Scientist: The target is a putative coronin from Toxoplasma gondii, with the sequence MSDCFATCSFAQLRKENAELKAKIKELSAQSAMAVPSTSEDPQLKMRVSELAEALSNEKSTTAQLEARLRDLEGRFISAAKSQKAAEQEAETLKERVQELEAKNRELKTQMEQAHGTLHRAATLSGLDSDMKNELNEMRDFFRDILHQAQDEAA

The starting minibinder is SDDIEELLEIIEKIDENPMEALEEAIDKIVKILIKNLSKFSLEQYRKVISQAFDSMQKIVEIMKSSKSDSEKAKELKEVVKDFAEKLEELLKSL

This is the structural model for those sequences.
């Protein structure tokens, strides 16, 4: 939206400015041709005055469009800087999300490895006392994992 | 049965103090498992341990989420309740 709007508006102003500059050049040439040796002719004086006024109006319009062009260019540059800053912030947040996702995958791996260790211990021993120890170790591991999760959420 | 009811009472404490309630639930679950340890086959033991780790993983994911404390408490209670139901089903099959 913003790029299309700014581009269309800027291109239209450039076209209008070029047309007005061409009109100014045409009116200036007409004014120069209307400077005659019969300078006291009332009709010629009126024509010169009319062309001078038309030239002045076109110059004023051109100056207004040039000011609008400079304003639009300044606003475009400012918006481009803001967009770049926002894009950099978004990239930083994206990196943080990826880091957190990697930490979550690592925790999942640690839990899977702890489960495998508990299973191997139970298989090797086969005794109730070993399974009781394994359950106590699982309790301690789960409590540690809860505290890690609480600390990381803070 | 009495053990499962005590676990369900602990689950309701999650609303007030989730960390204390979760630690208490872990302790109670381990006590229940130890109490019935001699009754499990190795396959049943392996399965309940796997289910406990799966539940713990879900709990950690919920705690790290960006959800409100109210939504977290609701989801934590669901996870622990689901495990309690699986544990009750196991105990009834013994």

Colleague: Every structure and effect here comes from prediction, and no binding has been measured.

Scientist: What does serine in place of the binder's Val30 do?

Colleague: The modelled interaction gets weaker. Valine lies against the target's Leu135 and Arg139, and with serine no reliable pose emerges. A small polar side chain probably covers that leucine poorly.

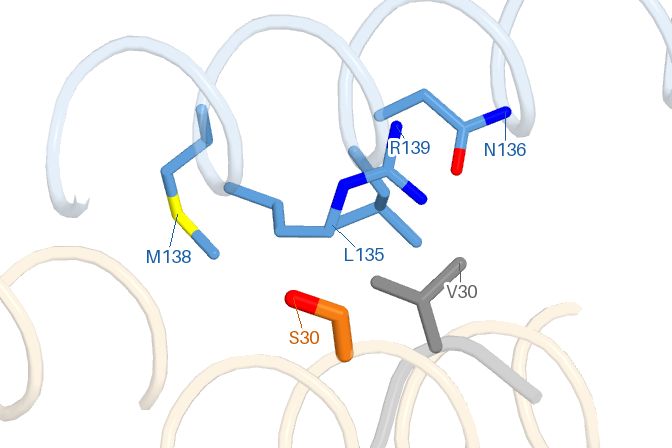
Serine in place of Val30 near target Leu135 and Arg139, with the old side chain gray, the new one orange and target residues blue. Throughout, dashed lines are the polar contacts of just the one model drawn; some don't hold up in repeat predictions, and the text doesn't count them.

Scientist: And phenylalanine in place of Met63?

Colleague: It is predicted to be tolerated. The ring meets the same target residues as methionine, Leu146, Ala149 and Gln150, though the binder's Lys64 loses some packing. The parent sequence, meaning the best so far, keeps methionine.

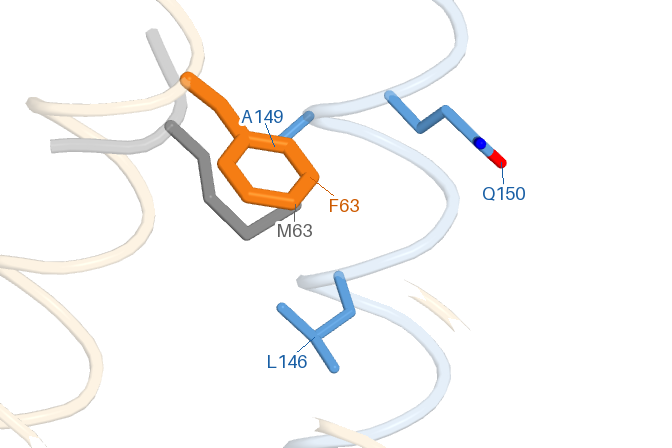
Phenylalanine in place of Met63, with target Leu146, Ala149 and Gln150.

Scientist: How about leucine in place of Ile34, with glycine in place of Lys64?

Colleague: Predicted affinity hardly changes, so neither is kept. Leucine preserves the packing on target Lys132 and Leu135. Glycine gives up a salt bridge to target Glu152, which suggests that bridge is dispensable.

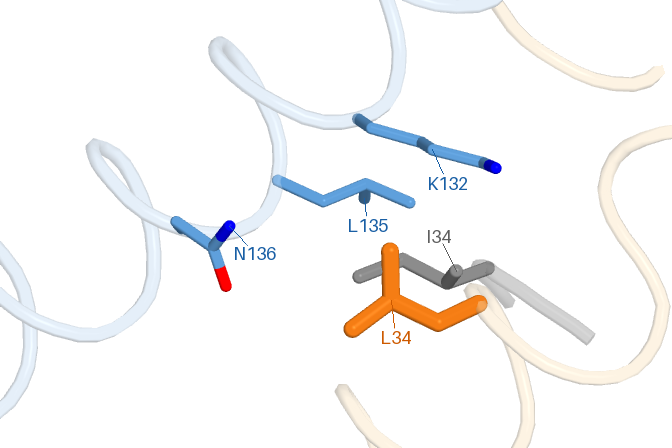
Leucine in place of Ile34, with target Lys132, Leu135 and Asn136.

Scientist: What about lysine in place of Tyr45?

Colleague: Predicted affinity increases, and Lys45 enters the parent sequence. Tyrosine rests on target Met131 and Leu135 and hydrogen-bonds to Glu134. Lysine still touches Met131 but forms a salt bridge with Asp128, a likely source of the gain. The binder's Ile49 also shifts onto target Met131 and Leu135.

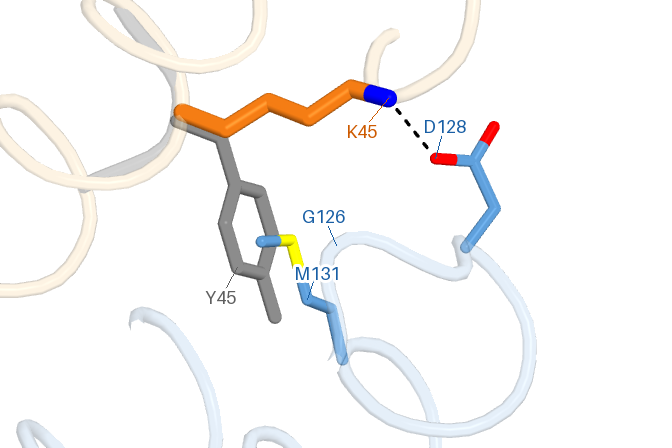
Lysine in place of Tyr45 near target Asp128 and Met131, with the old binder laid onto the new pose.

Scientist: Suppose we put lysine in place of Ile34 and isoleucine in place of Phe53?

Colleague: That is predicted to be severely damaging, leaving no trustworthy pose. Phe53 normally nestles among target Ala114, His115, Leu118, Met138 and Phe142, a space isoleucine may underfill. Lys34 would bring positive charge near target Lys132. Either could be responsible.

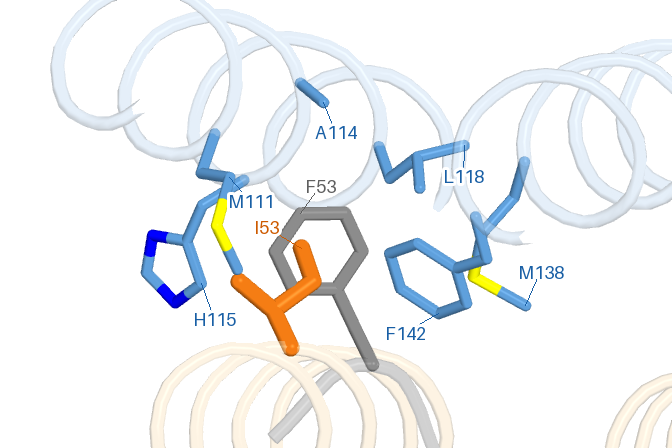
Isoleucine in place of Phe53, with target Met111, His115, Met138 and Phe142.

Scientist: And asparagine in place of Lys45?

Colleague: Predicted affinity decreases. Short and neutral, asparagine loses the salt bridge to target Asp128 and only grazes Met131. That supports the idea that reach and positive charge matter here.

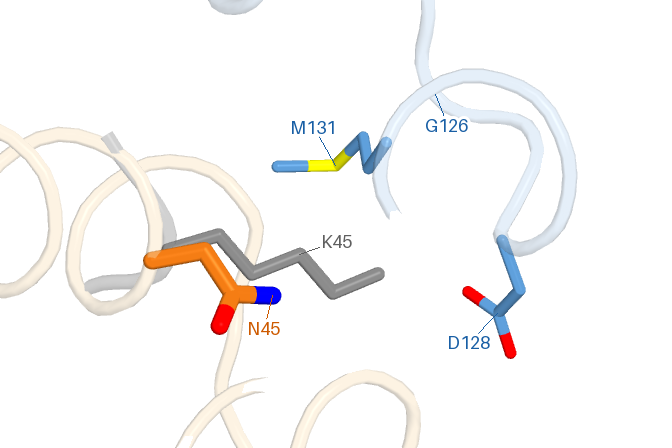
Asparagine in place of Lys45, with target Asp128 and Met131.

Scientist: What happens with tryptophan in place of Val60?

Colleague: The modelled interaction stays about as strong, and valine remains. Valine contacts target Phe142 and Ile145, while tryptophan contacts Leu107 and Ile145. There seems to be room for the ring, with gains and losses elsewhere perhaps cancelling.

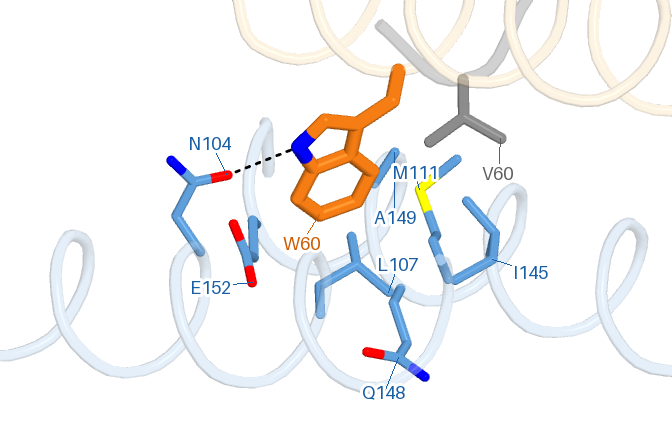
Tryptophan in place of Val60, with target Leu107, Met111 and Ile145.

Scientist: How do lysine in place of Ile26 and glutamate in place of Asp27 fare?

Colleague: Predicted affinity falls steeply, and the binder cannot be placed with confidence. Ile26 sits against target Arg139, Phe142 and Leu146, while Asp27 pairs with Arg143. Glutamate keeps the charge, so I suspect lysine in that greasy, arginine-flanked spot, though the variant doesn't separate them.

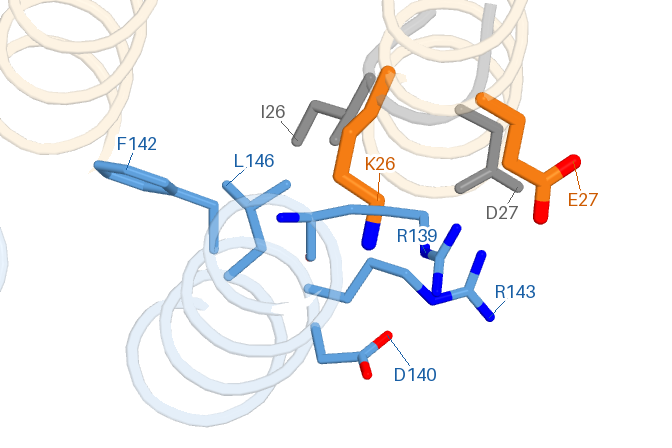
Lysine in place of Ile26 and glutamate in place of Asp27, laid onto the earlier pose near target Arg139, Phe142 and Arg143.

Scientist: And arginine in place of Asp27, alone?

Colleague: The modelled interaction gets much weaker, with no dependable pose. Reversing the charge presumably turns the salt bridge with target Arg143 into repulsion.

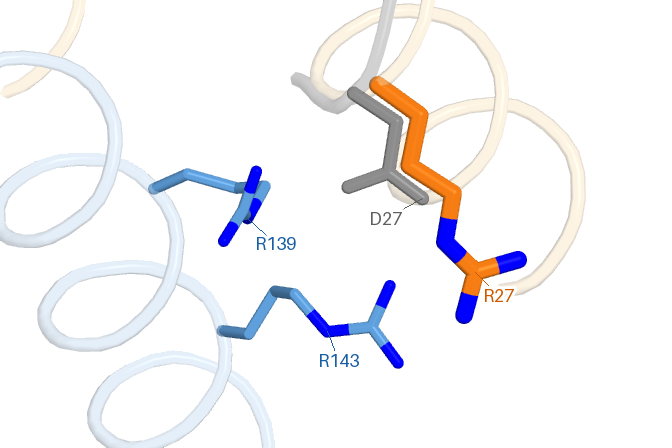
Arginine in place of Asp27, laid onto the earlier pose near target Arg139 and Arg143.

Scientist: What of isoleucine in place of Lys45, plus serine in place of Ile49?

Colleague: The pair is predicted to be damaging. Ile45 touches target Ala122 but cannot form the bridge to Asp128. Ser49 gives up isoleucine's packing on target Met131 and Leu135 and just brushes His115. Both losses may contribute.

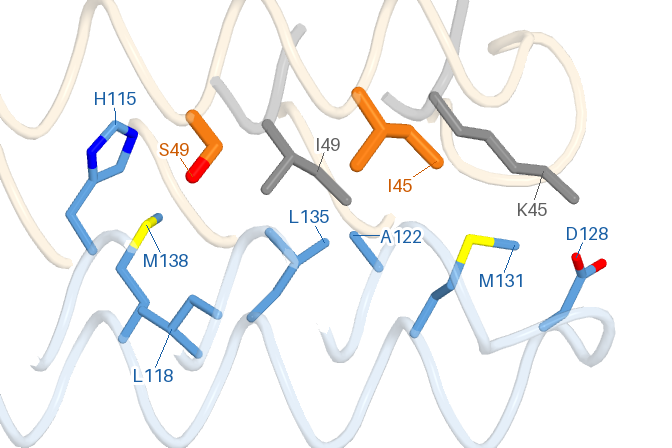
Serine in place of Ile49 and isoleucine in place of Lys45, with target His115, Ala122, Asp128, Met131 and Leu135.

Scientist: How about lysine in place of Ala52 and phenylalanine in place of Val60?

Colleague: Predicted affinity decreases sharply, and no convincing pose remains. Ala52 lies just within reach of target Met138, and Val60 meets Phe142 and Ile145. Since position 60 accepts tryptophan, a long, charged lysine beside that nonpolar surface is the likelier problem, but this is an inference.

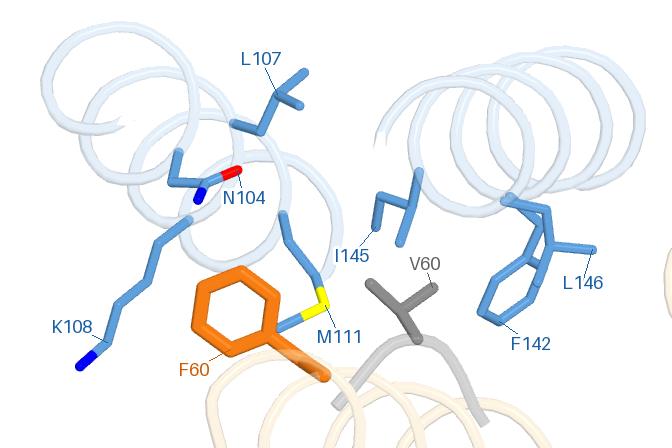
Phenylalanine in place of Val60, with target Leu107, Phe142 and Ile145.

Scientist: And aspartate in place of Glu61, with leucine in place of Lys64?

Colleague: The modelled interaction gets stronger, and both join the parent sequence. Glu61 has no lasting target contact, whereas aspartate hydrogen-bonds to target Asn104, previously Lys64's partner. Lysine also touches target Leu107 and Ala149, while leucine settles against Lys103, Asn104, Ala149 and Glu152, plausibly using their nonpolar portions. Neither mutation can claim the credit alone.

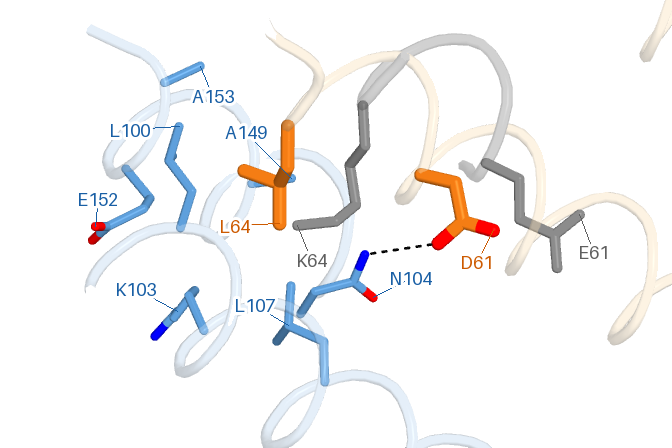
Leucine in place of Lys64 and aspartate in place of Glu61, with target Lys103, Asn104, Ala149 and Glu152.

Scientist: What does isoleucine in place of Met56 do?

Colleague: It is predicted to be highly damaging. Methionine reaches target Met111, Phe142, Ile145 and Leu146, and isoleucine retains only Phe142. Its shorter, branched shape apparently cannot fill the space.

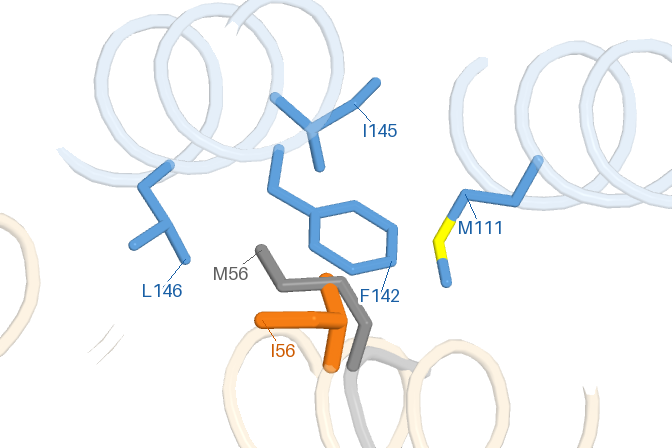
Isoleucine in place of Met56, with target Met111, Phe142, Ile145 and Leu146.

Scientist: And tyrosine in place of Met56?

Colleague: Predicted affinity drops heavily here too. Again only the contact with target Phe142 survives, and the binder's Arg46 loses its hydrogen bond to target Thr123. A larger ring fails as well, so methionine's slender flexibility probably matters.

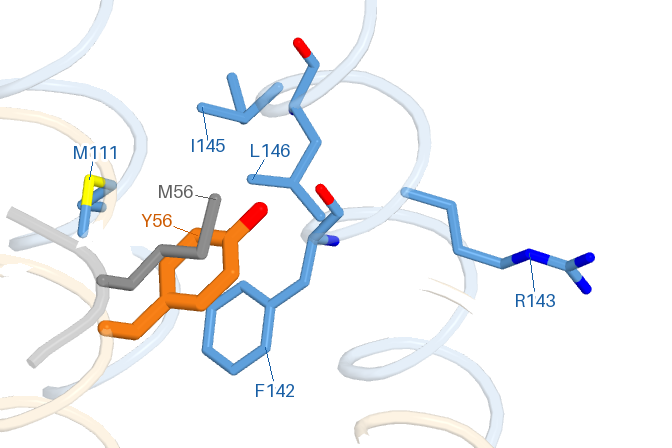
Tyrosine in place of Met56, with target Met111, Phe142, Ile145 and Leu146.

Scientist: What about arginine in place of Glu23 and valine in place of Ile26?

Colleague: Together they are predicted to be tolerated, but aren't kept. Arg23 loses glutamate's salt bridge to target Arg143 and hydrogen bond to His147, and puts like charges close together. Val26 holds target Arg139 and Phe142 but loses Leu146. The contacts don't explain why this costs so little.

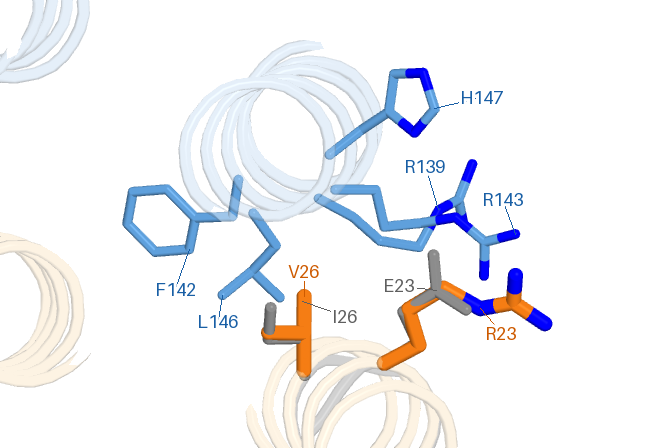
Valine in place of Ile26 and arginine in place of Glu23, with target Phe142, Arg143, Leu146 and His147.

Scientist: And valine in place of Ile34, with histidine in place of Phe53?

Colleague: The modelled interaction gets far weaker, and the binder shifts position. Valine keeps isoleucine's target partners, Lys132 and Leu135. Histidine hydrogen-bonds to target His115 but loses phenylalanine's contacts with Met111, Ala114 and Phe141. The smaller, polar ring is the more probable cause, though it isn't tested alone.

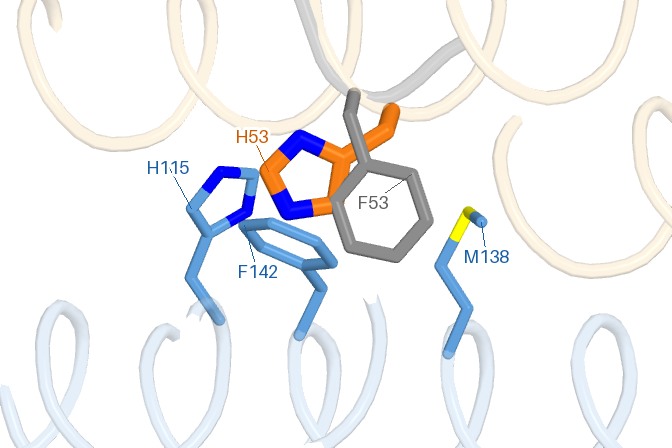
Histidine in place of Phe53 near target His115, Met138 and Phe142, with the old binder laid onto the new pose.

Scientist: How do aspartate in place of Ser50 and glycine in place of Gln57 fare?

Colleague: They are predicted to be advantageous, and both are kept. Serine scarcely reaches target His115, while aspartate packs against it and forms a hydrogen bond. Glycine sheds most of glutamine's contact with target Lys108 and Met111, and the binder's Asp61 gains a salt bridge to Lys108, perhaps because space opens. Their separate contributions are unknown.

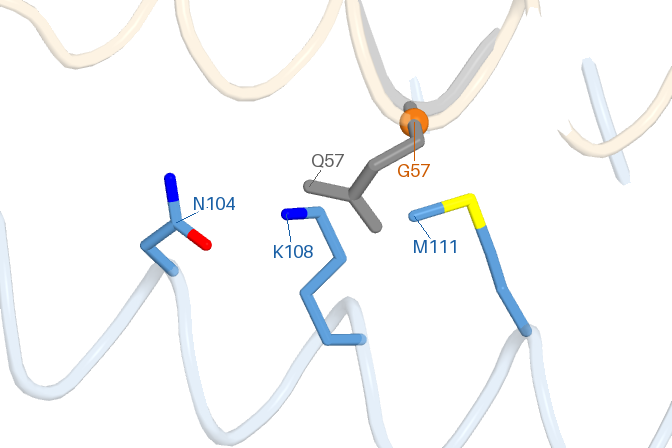
Glycine in place of Gln57, with target Asn104, Lys108 and Met111.

Scientist: Which design comes out best overall?

Colleague: That one, carrying Lys45, Asp50, Gly57, Asp61 and Leu64. Its modelled interaction is much stronger than the starting design's, and its interface is confidently predicted. Its sequence is SDDIEELLEIIEKIDENPMEALEEAIDKIVKILIKNLSKFSLEQKRKVIDQAFDSMGKIVDIMLSSKSDSEKAKELKEVVKDFAEKLEELLKSL

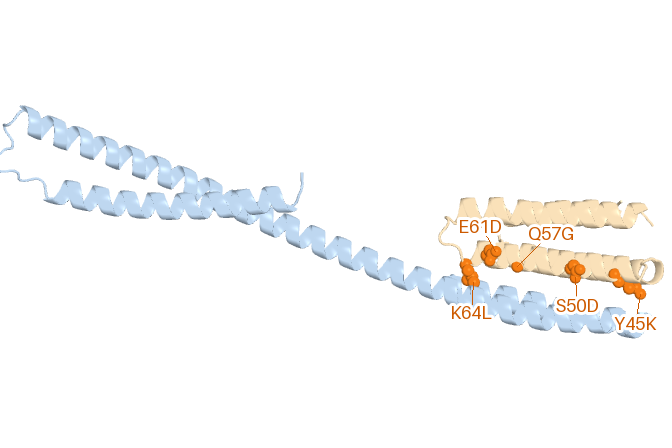
The final complex, with the target pale blue, the binder pale orange and side chains that differ from the start as orange spheres.

Scientist: So what does this target want from a binder?

Colleague: The predictions favor well-fitted nonpolar side chains along its helical surface: Met56 and probably Phe53 around target Met111 and Phe142, Val30 on Leu135, and likely hydrophobic residues at binder positions 26, 34 and 49. Around these, they favor complementary charges, with Asp27 facing target Arg143 and Lys45 facing Asp128. Two pairs also help in the predictions: Asp61 with Leu64 near target Asn104, and Asp50 with Gly57 near target His115 and Lys108. Binder positions 60 and 63 can take a larger ring without clear benefit.

The predictions argue against positive charge at binder position 27, losing it at 45, and branched or aromatic replacements for Met56. They also disfavor serine at 30 and, less certainly, polar or charged residues at 26, 34, 49, 52 and 53.